Antibody edits at a site on 3-oxoacyl-ACP synthase

A tyrosine on a short loop between strands stands out at this site on 3-oxoacyl-ACP synthase from the Bacillus cereus group. The binder is an antibody Fv. All structures and binding outcomes here are computed, and none is measured.

Target sequence: MLEDQNKVNKPILTNASKERIQQSLQQSLQYNEEIFLSYYRNGYLHHLYITVTSIDPGNKSIHCLDAYGSHVQFKFEELIDIK

Starting Fv: VH: QVQLPESGPRLVKPSETLSLTCSVSGEPVKGKNVNWTWIRQHPGKGLEWIGNIARYDQAIYSPSLKTRLTISIDTSKNQFYLRLNSATAADTAVYYCARVKFLILSPGVHTVVMDVWGQGTTVTVSS VL: DIVMTQSPLSLPVTPGEPASISCRSSQSLLYSDGNSDLDWYLQKPGQSPQLLIYLASKRFSGVPDRFSGSGSGTYFTLKISRVEAEDVGVYYCMQNLQFPYTFGQGTKVEIK

Structure prediction before any mutation:
Amino acid sequence: MLEDQNKVNKPILTNASKERIQQSLQQSLQYNEEIFLSYYRNGYLHHLYITVTSIDPGNKSIHCLDAYGSHVQFKFEELIDIK
Amino acid sequence: QVQLPESGPRLVKPSETLSLTCSVSGEPVKGKNVNWTWIRQHPGKGLEWIGNIARYDQAIYSPSLKTRLTISIDTSKNQFYLRLNSATAADTAVYYCARVKFLILSPGVHTVVMDVWGQGTTVTVSS
Amino acid sequence: DIVMTQSPLSLPVTPGEPASISCRSSQSLLYSDGNSDLDWYLQKPGQSPQLLIYLASKRFSGVPDRFSGSGSGTYFTLKISRVEAEDVGVYYCMQNLQFPYTFGQGTKVEIK
């Protein structure tokens, strides 16, 4: 009950934002560049530094390492913004 | 080559703060594809991971120490630090700093290694 | 926490003979890429630990080929094909699949 009071609605993305995200993911993968990802999961907006190590269109996901070098994965639908 | 000398007081009184410095030479402390770690080794015992600090000041700590532990970076001095509050005799150990290097081997394949270690510094917590 | 258990804890060896050390994890270290996040470190007497093997089987740069790692999931082995005098020290397995990173207890290799 109280936990749900802090949840936010999933942001709605423009086509321009989606294209910028795709470009940033491909650039991170190609050059091993760290990027700042905002993602939506379980009612919250989260932020994380990642480096993309693969893009998996079949599972609609990306495989990344985080700022600690740990394995992290995201579904395309969770991706909100990249800086 | 990268070198990681540790420094700090060798004797710490109980209840005081244990403070150590790792000086990073040969690369930026906020470099790409690295983070930094503290490992300790109690007398006659094995290795214990203490925590990591990432380039954007994100730290993660061993659950057993996290209520007393702070790890931080000073970019201007190219150093990172360990602060362990409320020291007890159980904190007596050799403390190592090390580089955690990210190895990106192929698409979707990566790992981390602790490939460079400091020489270690002995800290005794005693009256 | 993932518990790492080594065997044996003490391993007396004669130079020129093979040595074998095992390591078990309380959970699988296998990631979806088919690799296991298991490292081997050597701490020679009076020295800092040094990396030998990563991803269970890959030799780190400059490590002699007499060292080999094998295994997957929850069971791993480090082998030294012919032990040399400079190989004495304490060998640790370590998992870095998830935090907290955890080490085995160590295996002390010494000349008998």

Heavy-chain residues carry the prefix H:, light-chain residues carry L:, and target residues have no prefix. Numbering runs sequentially along each chain, not by an antibody scheme. The tyrosine is Y68. Around it lie loop residues N32, E34 and A67, and strands bearing Y49, T53, L65, H71 and Q73. Each mutant is compared with its parent, the best design up to that point.

Would dropping H:I104Y + L:L97G + L:F99D from the panel mean missing a better binder? No, predicted binding declines. In CDR-H3, the tyrosine keeps the isoleucine's contact with N32 but loses L65. In CDR-L3, position 97 stays marginal, while aspartate gives up the phenylalanine's packing on Y68. Hydrogen bonds also rearrange nearby, so lost hydrophobic contact is only one plausible cause.

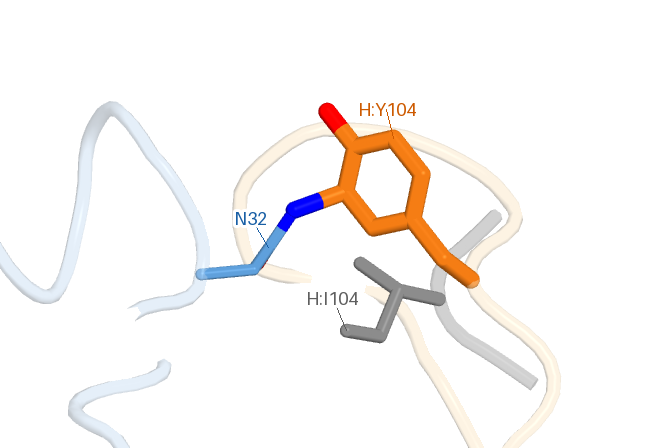
H:I104Y near N32, with the parent overlaid on the mutant's pose, the old side chain gray, the new one orange and target residues blue. In every panel, a dashed line is a polar contact in that particular model; some don't hold up in repeat predictions, and the text doesn't count them.

Does H:N35A + H:I60L sacrifice binding strength? Yes, predicted strength falls sharply, and no reliable pose emerges. In the parent, H:N35 of CDR-H1 hydrogen-bonds to the backbone of A67 and Y68, while H:I60 of CDR-H2 rests against Y68. Alanine cannot make those side-chain bonds, and leucine branches differently, so either edit could unsettle this loop's seat.

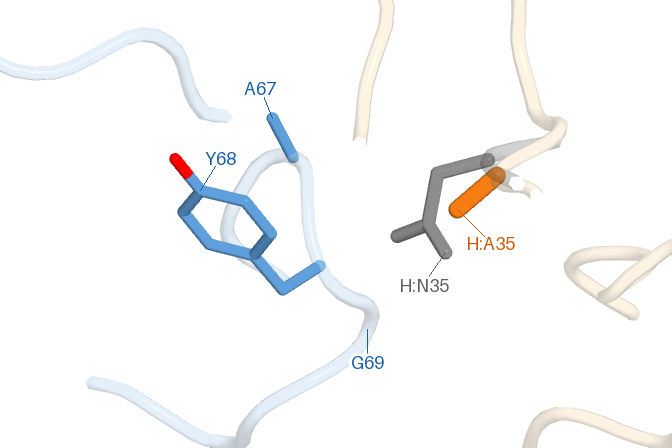
H:N35A beside A67, Y68 and G69.

What happens to binding with H:N33T + H:R55K? It is predicted to get much weaker, with no dependable pose. H:N33 has no stable contact in the parent, whereas H:R55 of CDR-H2 forms a salt bridge with E34. Lysine keeps the charge but may lack the reach and bonding geometry of arginine, though the threonine could also be responsible.

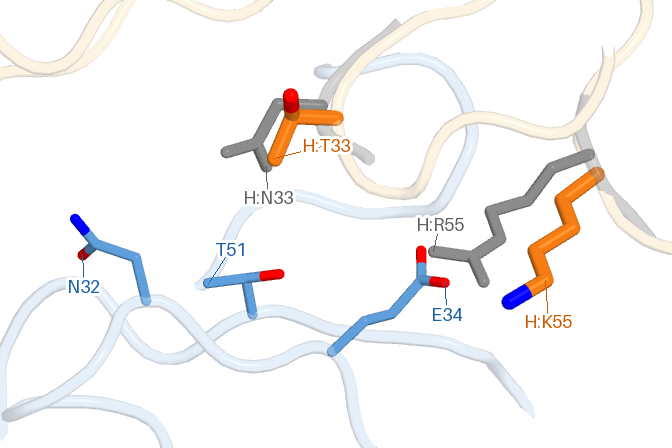
H:R55K + H:N33T on the parent's pose, with N32, E34 and T51.

Is H:K32L + H:R55K + H:I60V predicted to be the better binder? No, it is predicted to be far worse, and its placement is uncertain. Leucine cannot reproduce the hydrogen bond from H:K32 to the backbone of N32, valine offers Y68 less surface, and the arginine facing E34 is again replaced. Their separate effects are unknown.

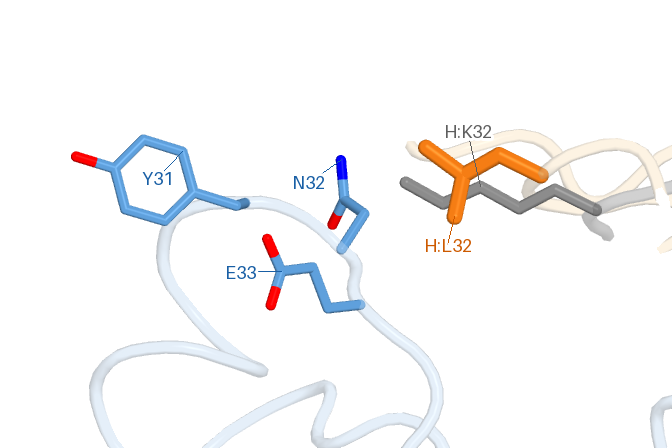
H:K32L near target Y31, N32 and E33.

How does H:Y56F + H:G108W + L:F99M affect binding? Negatively, the prediction says, and no trustworthy pose results. Phenylalanine lacks the hydroxyl with which H:Y56 can bond to E34. Tryptophan adds bulk where H:G108 of CDR-H3 pairs backbone to backbone with T53, and methionine replaces a ring lying against Y68. Any of these could contribute.

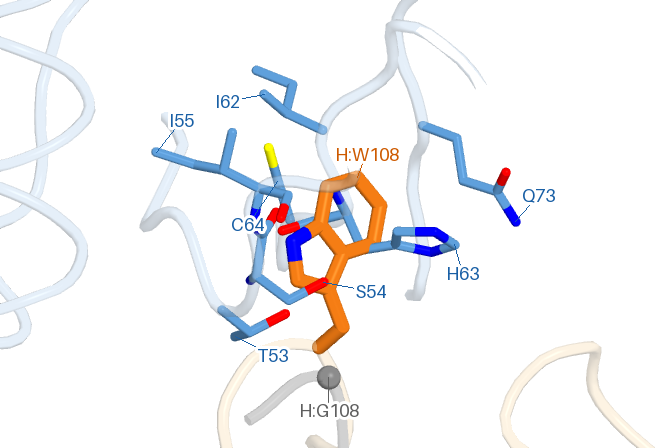
H:G108W on the parent's pose, with T53, S54, I55, I62, H63, C64 and Q73.

Does H:G108P + L:L97I + L:F99A help or harm? It harms predicted binding badly, leaving the pose unresolved. Proline restricts the backbone and has no amide hydrogen, which may spoil pairing with T53. Alanine removes the ring that meets Y68, while L:L97 only grazes H71 to begin with.

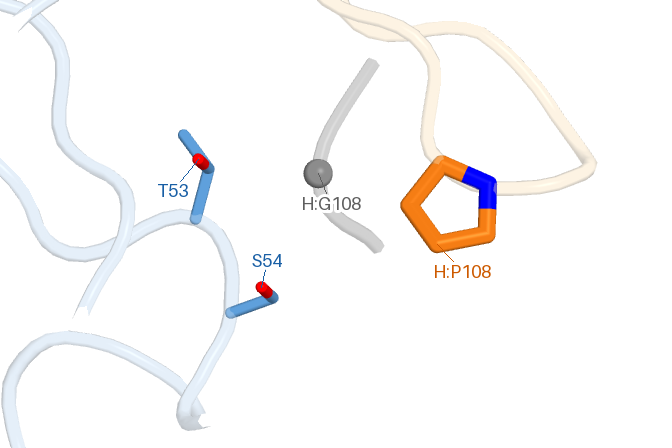
H:G108P on the parent's pose, with T53 and S54.

Would passing over H:R55Y mean missing a better binder? No, predicted binding drops steeply, and the model finds no convincing pose. This lone edit shows that the arginine matters. Neutral tyrosine cannot form the salt bridge with E34, and the two lysine mutants hint that charge alone may not suffice.

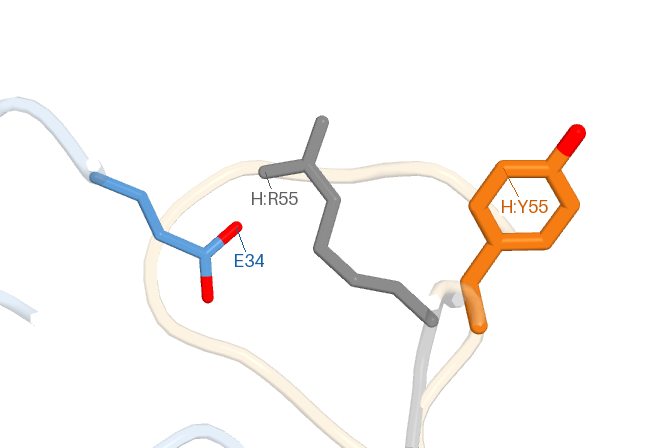
H:R55Y beside E34.

Does H:Y56H cost binding strength? No, predicted strength improves greatly, and this mutant becomes the parent. Like tyrosine, the CDR-H2 histidine hydrogen-bonds to E34 and nestles against E34 and Y49. A smaller polar ring may suit this acidic neighbor better. Still, the contacts do not explain so large a gain, and H:N35 even loses its bond to A67.

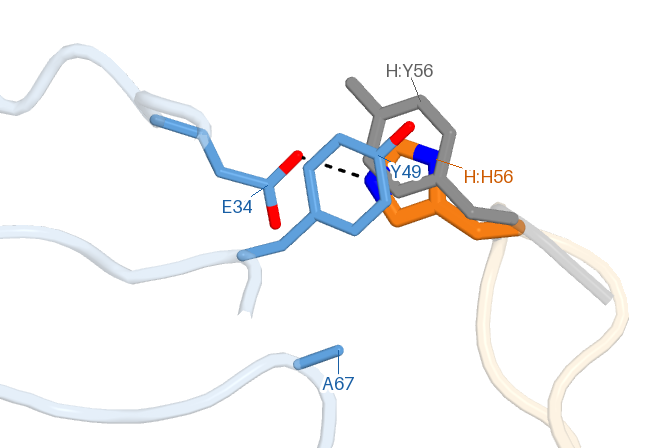
H:Y56H with E34, Y49 and A67.

What becomes of binding with H:A54N + H:A59S? It is predicted to improve, and both CDR-H2 edits are carried forward. Position 54 still lies against A67 and Y68, and position 59 keeps its backbone hydrogen bond to Y68. H:Q58 gains a backbone bond to Y68 too, suggesting that the pair helps the CDR settle around the tyrosine.

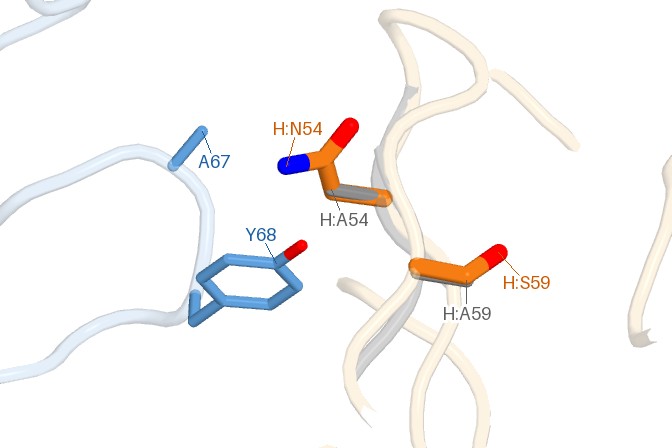
H:A54N + H:A59S beside A67 and Y68.

Is H:I104L + H:H110E + L:Y31L expected to outperform its parent? No, it is predicted to be worse. Leucine at H:104 loses L65, as tyrosine did. Glutamate at H:110 in CDR-H3 keeps the histidine's contacts and adds a hydrogen bond to T53. In CDR-L1, leucine still touches H71 but forfeits the bonds from L:Y31 to H63 and Q73. The losses apparently outweigh the addition.

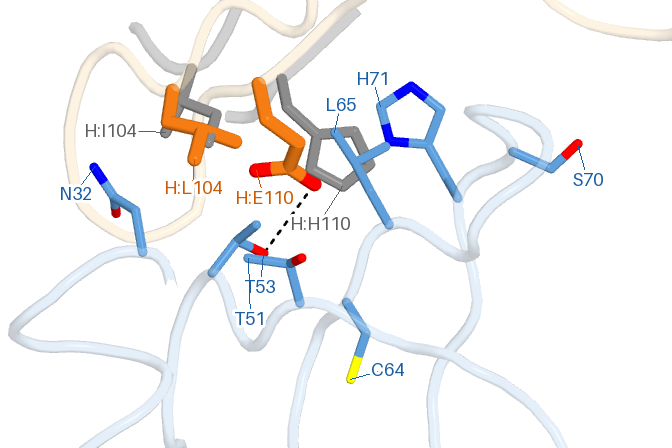
H:H110E + H:I104L with N32, T51, T53, C64, L65, S70 and H71.

What is the impact of H:G108D on binding? Negative, according to the model. The backbone hydrogen bond to T53 disappears, and aspartate merely brushes T53, S54 and H63. Glycine's small size or flexibility probably permits the close approach, which also fits the tryptophan and proline mutants.

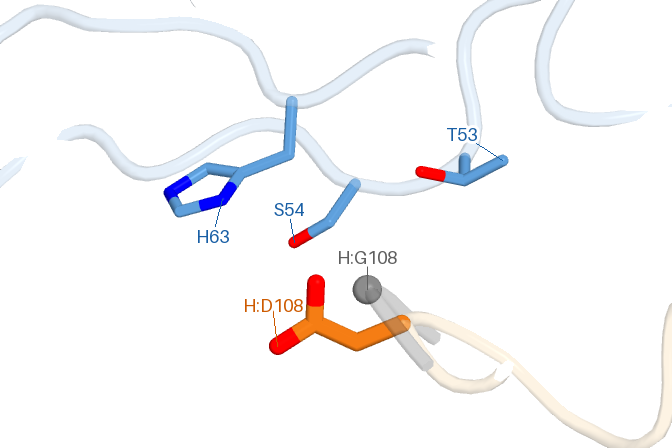
H:G108D near T53, S54 and H63.

Is H:S59R + L:Y31L + L:F99D a help or a hindrance? A severe hindrance to predicted binding. With arginine, H:59 loses its backbone bond to Y68, and aspartate at L:99 makes no lasting contact. Leucine again abandons H63 and Q73. Despite some new contacts elsewhere, the hold on Y68 seems to loosen from both chains.

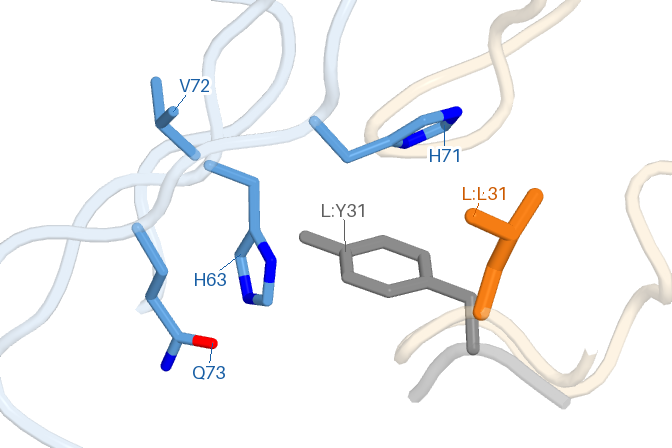
L:Y31L with H63, H71, V72 and Q73.

Would discarding H:S59I + H:H110L + L:Y31V mean losing a better binder? No, predicted binding declines markedly. Position H:59 keeps its backbone bond, but leucine at H:110 leaves T53 and H71 for N32, retaining L65. Valine at L:31 touches only H71. CDR-H3 makes new contacts with L29 and Q30, perhaps shifting because nonpolar side chains cannot bond to the polar strand face.

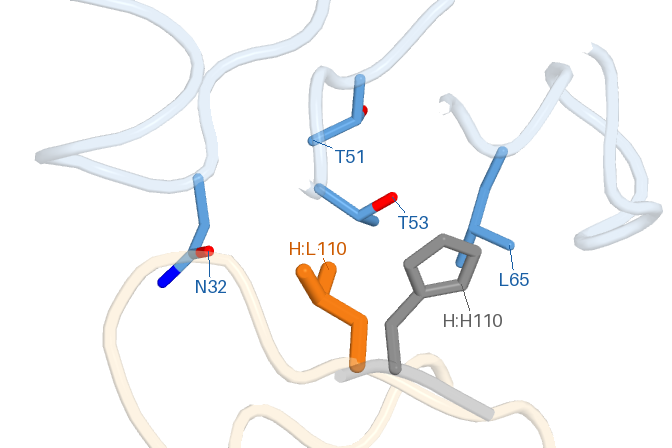
H:H110L with N32, T51, T53 and L65, with the parent overlaid on the mutant's pose.

Does L:Y31E + L:F99W give up binding strength? Yes, a great deal in the prediction. Tryptophan still meets Y68, but glutamate retains only the packing on H71. The hydrogen bonds from L:S32 to Q73 and from L:D37 to H71 vanish as well. The tyrosine may therefore organize CDR-L1, although the bulkier tryptophan could share the blame.

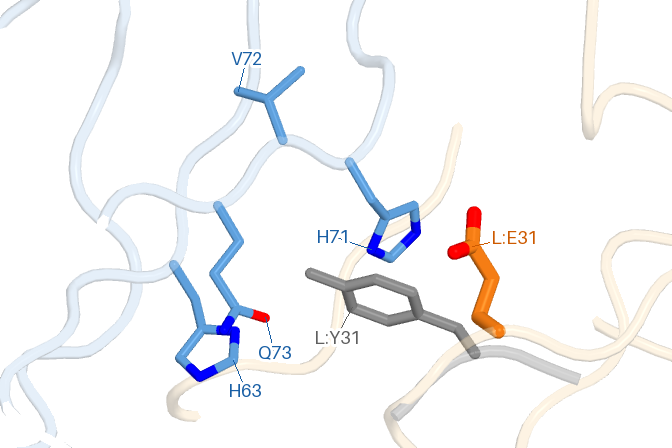
L:Y31E with H63, H71, V72 and Q73.

How does binding respond to H:N33K + H:S106G + H:V109I? It is predicted to improve, and all three edits are kept. The new CDR-H1 lysine lies against N32 and bonds to its backbone, taking over from H:K32. In CDR-H3, glycine only skims T53, and isoleucine, like valine, has no steady contact. With contacts mostly exchanged, the source of the gain is unclear.

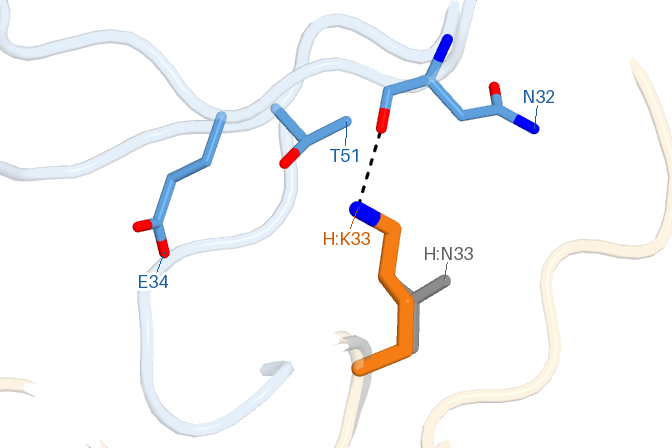
H:N33K with N32, E34 and T51.

That mutant is the best overall, with a confidently modelled interface and predicted binding far better than the start. It carries H:N33K + H:A54N + H:Y56H + H:A59S + H:S106G + H:V109I.

Final Fv: VH: QVQLPESGPRLVKPSETLSLTCSVSGEPVKGKKVNWTWIRQHPGKGLEWIGNINRHDQSIYSPSLKTRLTISIDTSKNQFYLRLNSATAADTAVYYCARVKFLILGPGIHTVVMDVWGQGTTVTVSS VL: DIVMTQSPLSLPVTPGEPASISCRSSQSLLYSDGNSDLDWYLQKPGQSPQLLIYLASKRFSGVPDRFSGSGSGTYFTLKISRVEAEDVGVYYCMQNLQFPYTFGQGTKVEIK

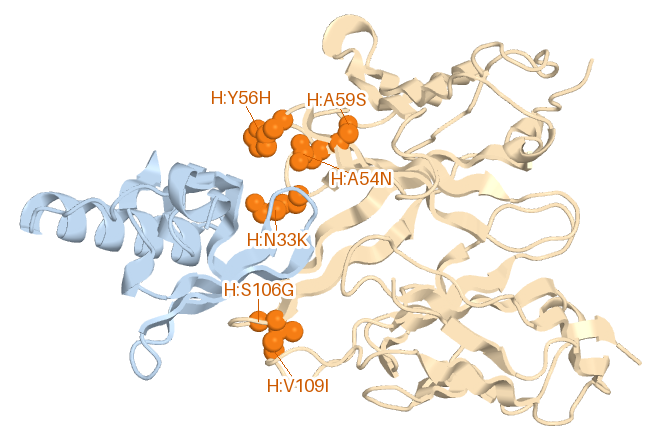
The final complex, with the target pale blue, the binder pale orange and side chains changed from the start as orange spheres.

The predictions favor a binder that meets E34 with arginine at H:55 and histidine at H:56, and keeps glycine at H:108 beside T53. Single edits support these choices. Combined edits suggest enclosing Y68 with asparagines at H:35 and H:54, serine at H:59, isoleucine at H:60 and phenylalanine at L:99, alongside the untested H:F102. They also favor isoleucine at H:104 against L65, a CDR-H1 lysine reaching N32, histidine at H:110 bonding to H71, and tyrosine at L:31 reaching H63 and Q73. The changes to avoid, on these predictions, are replacing the arginine, giving H:108 a side chain, and stripping away the rings or hydrogen-bonding groups that face Y68, H71 and Q73.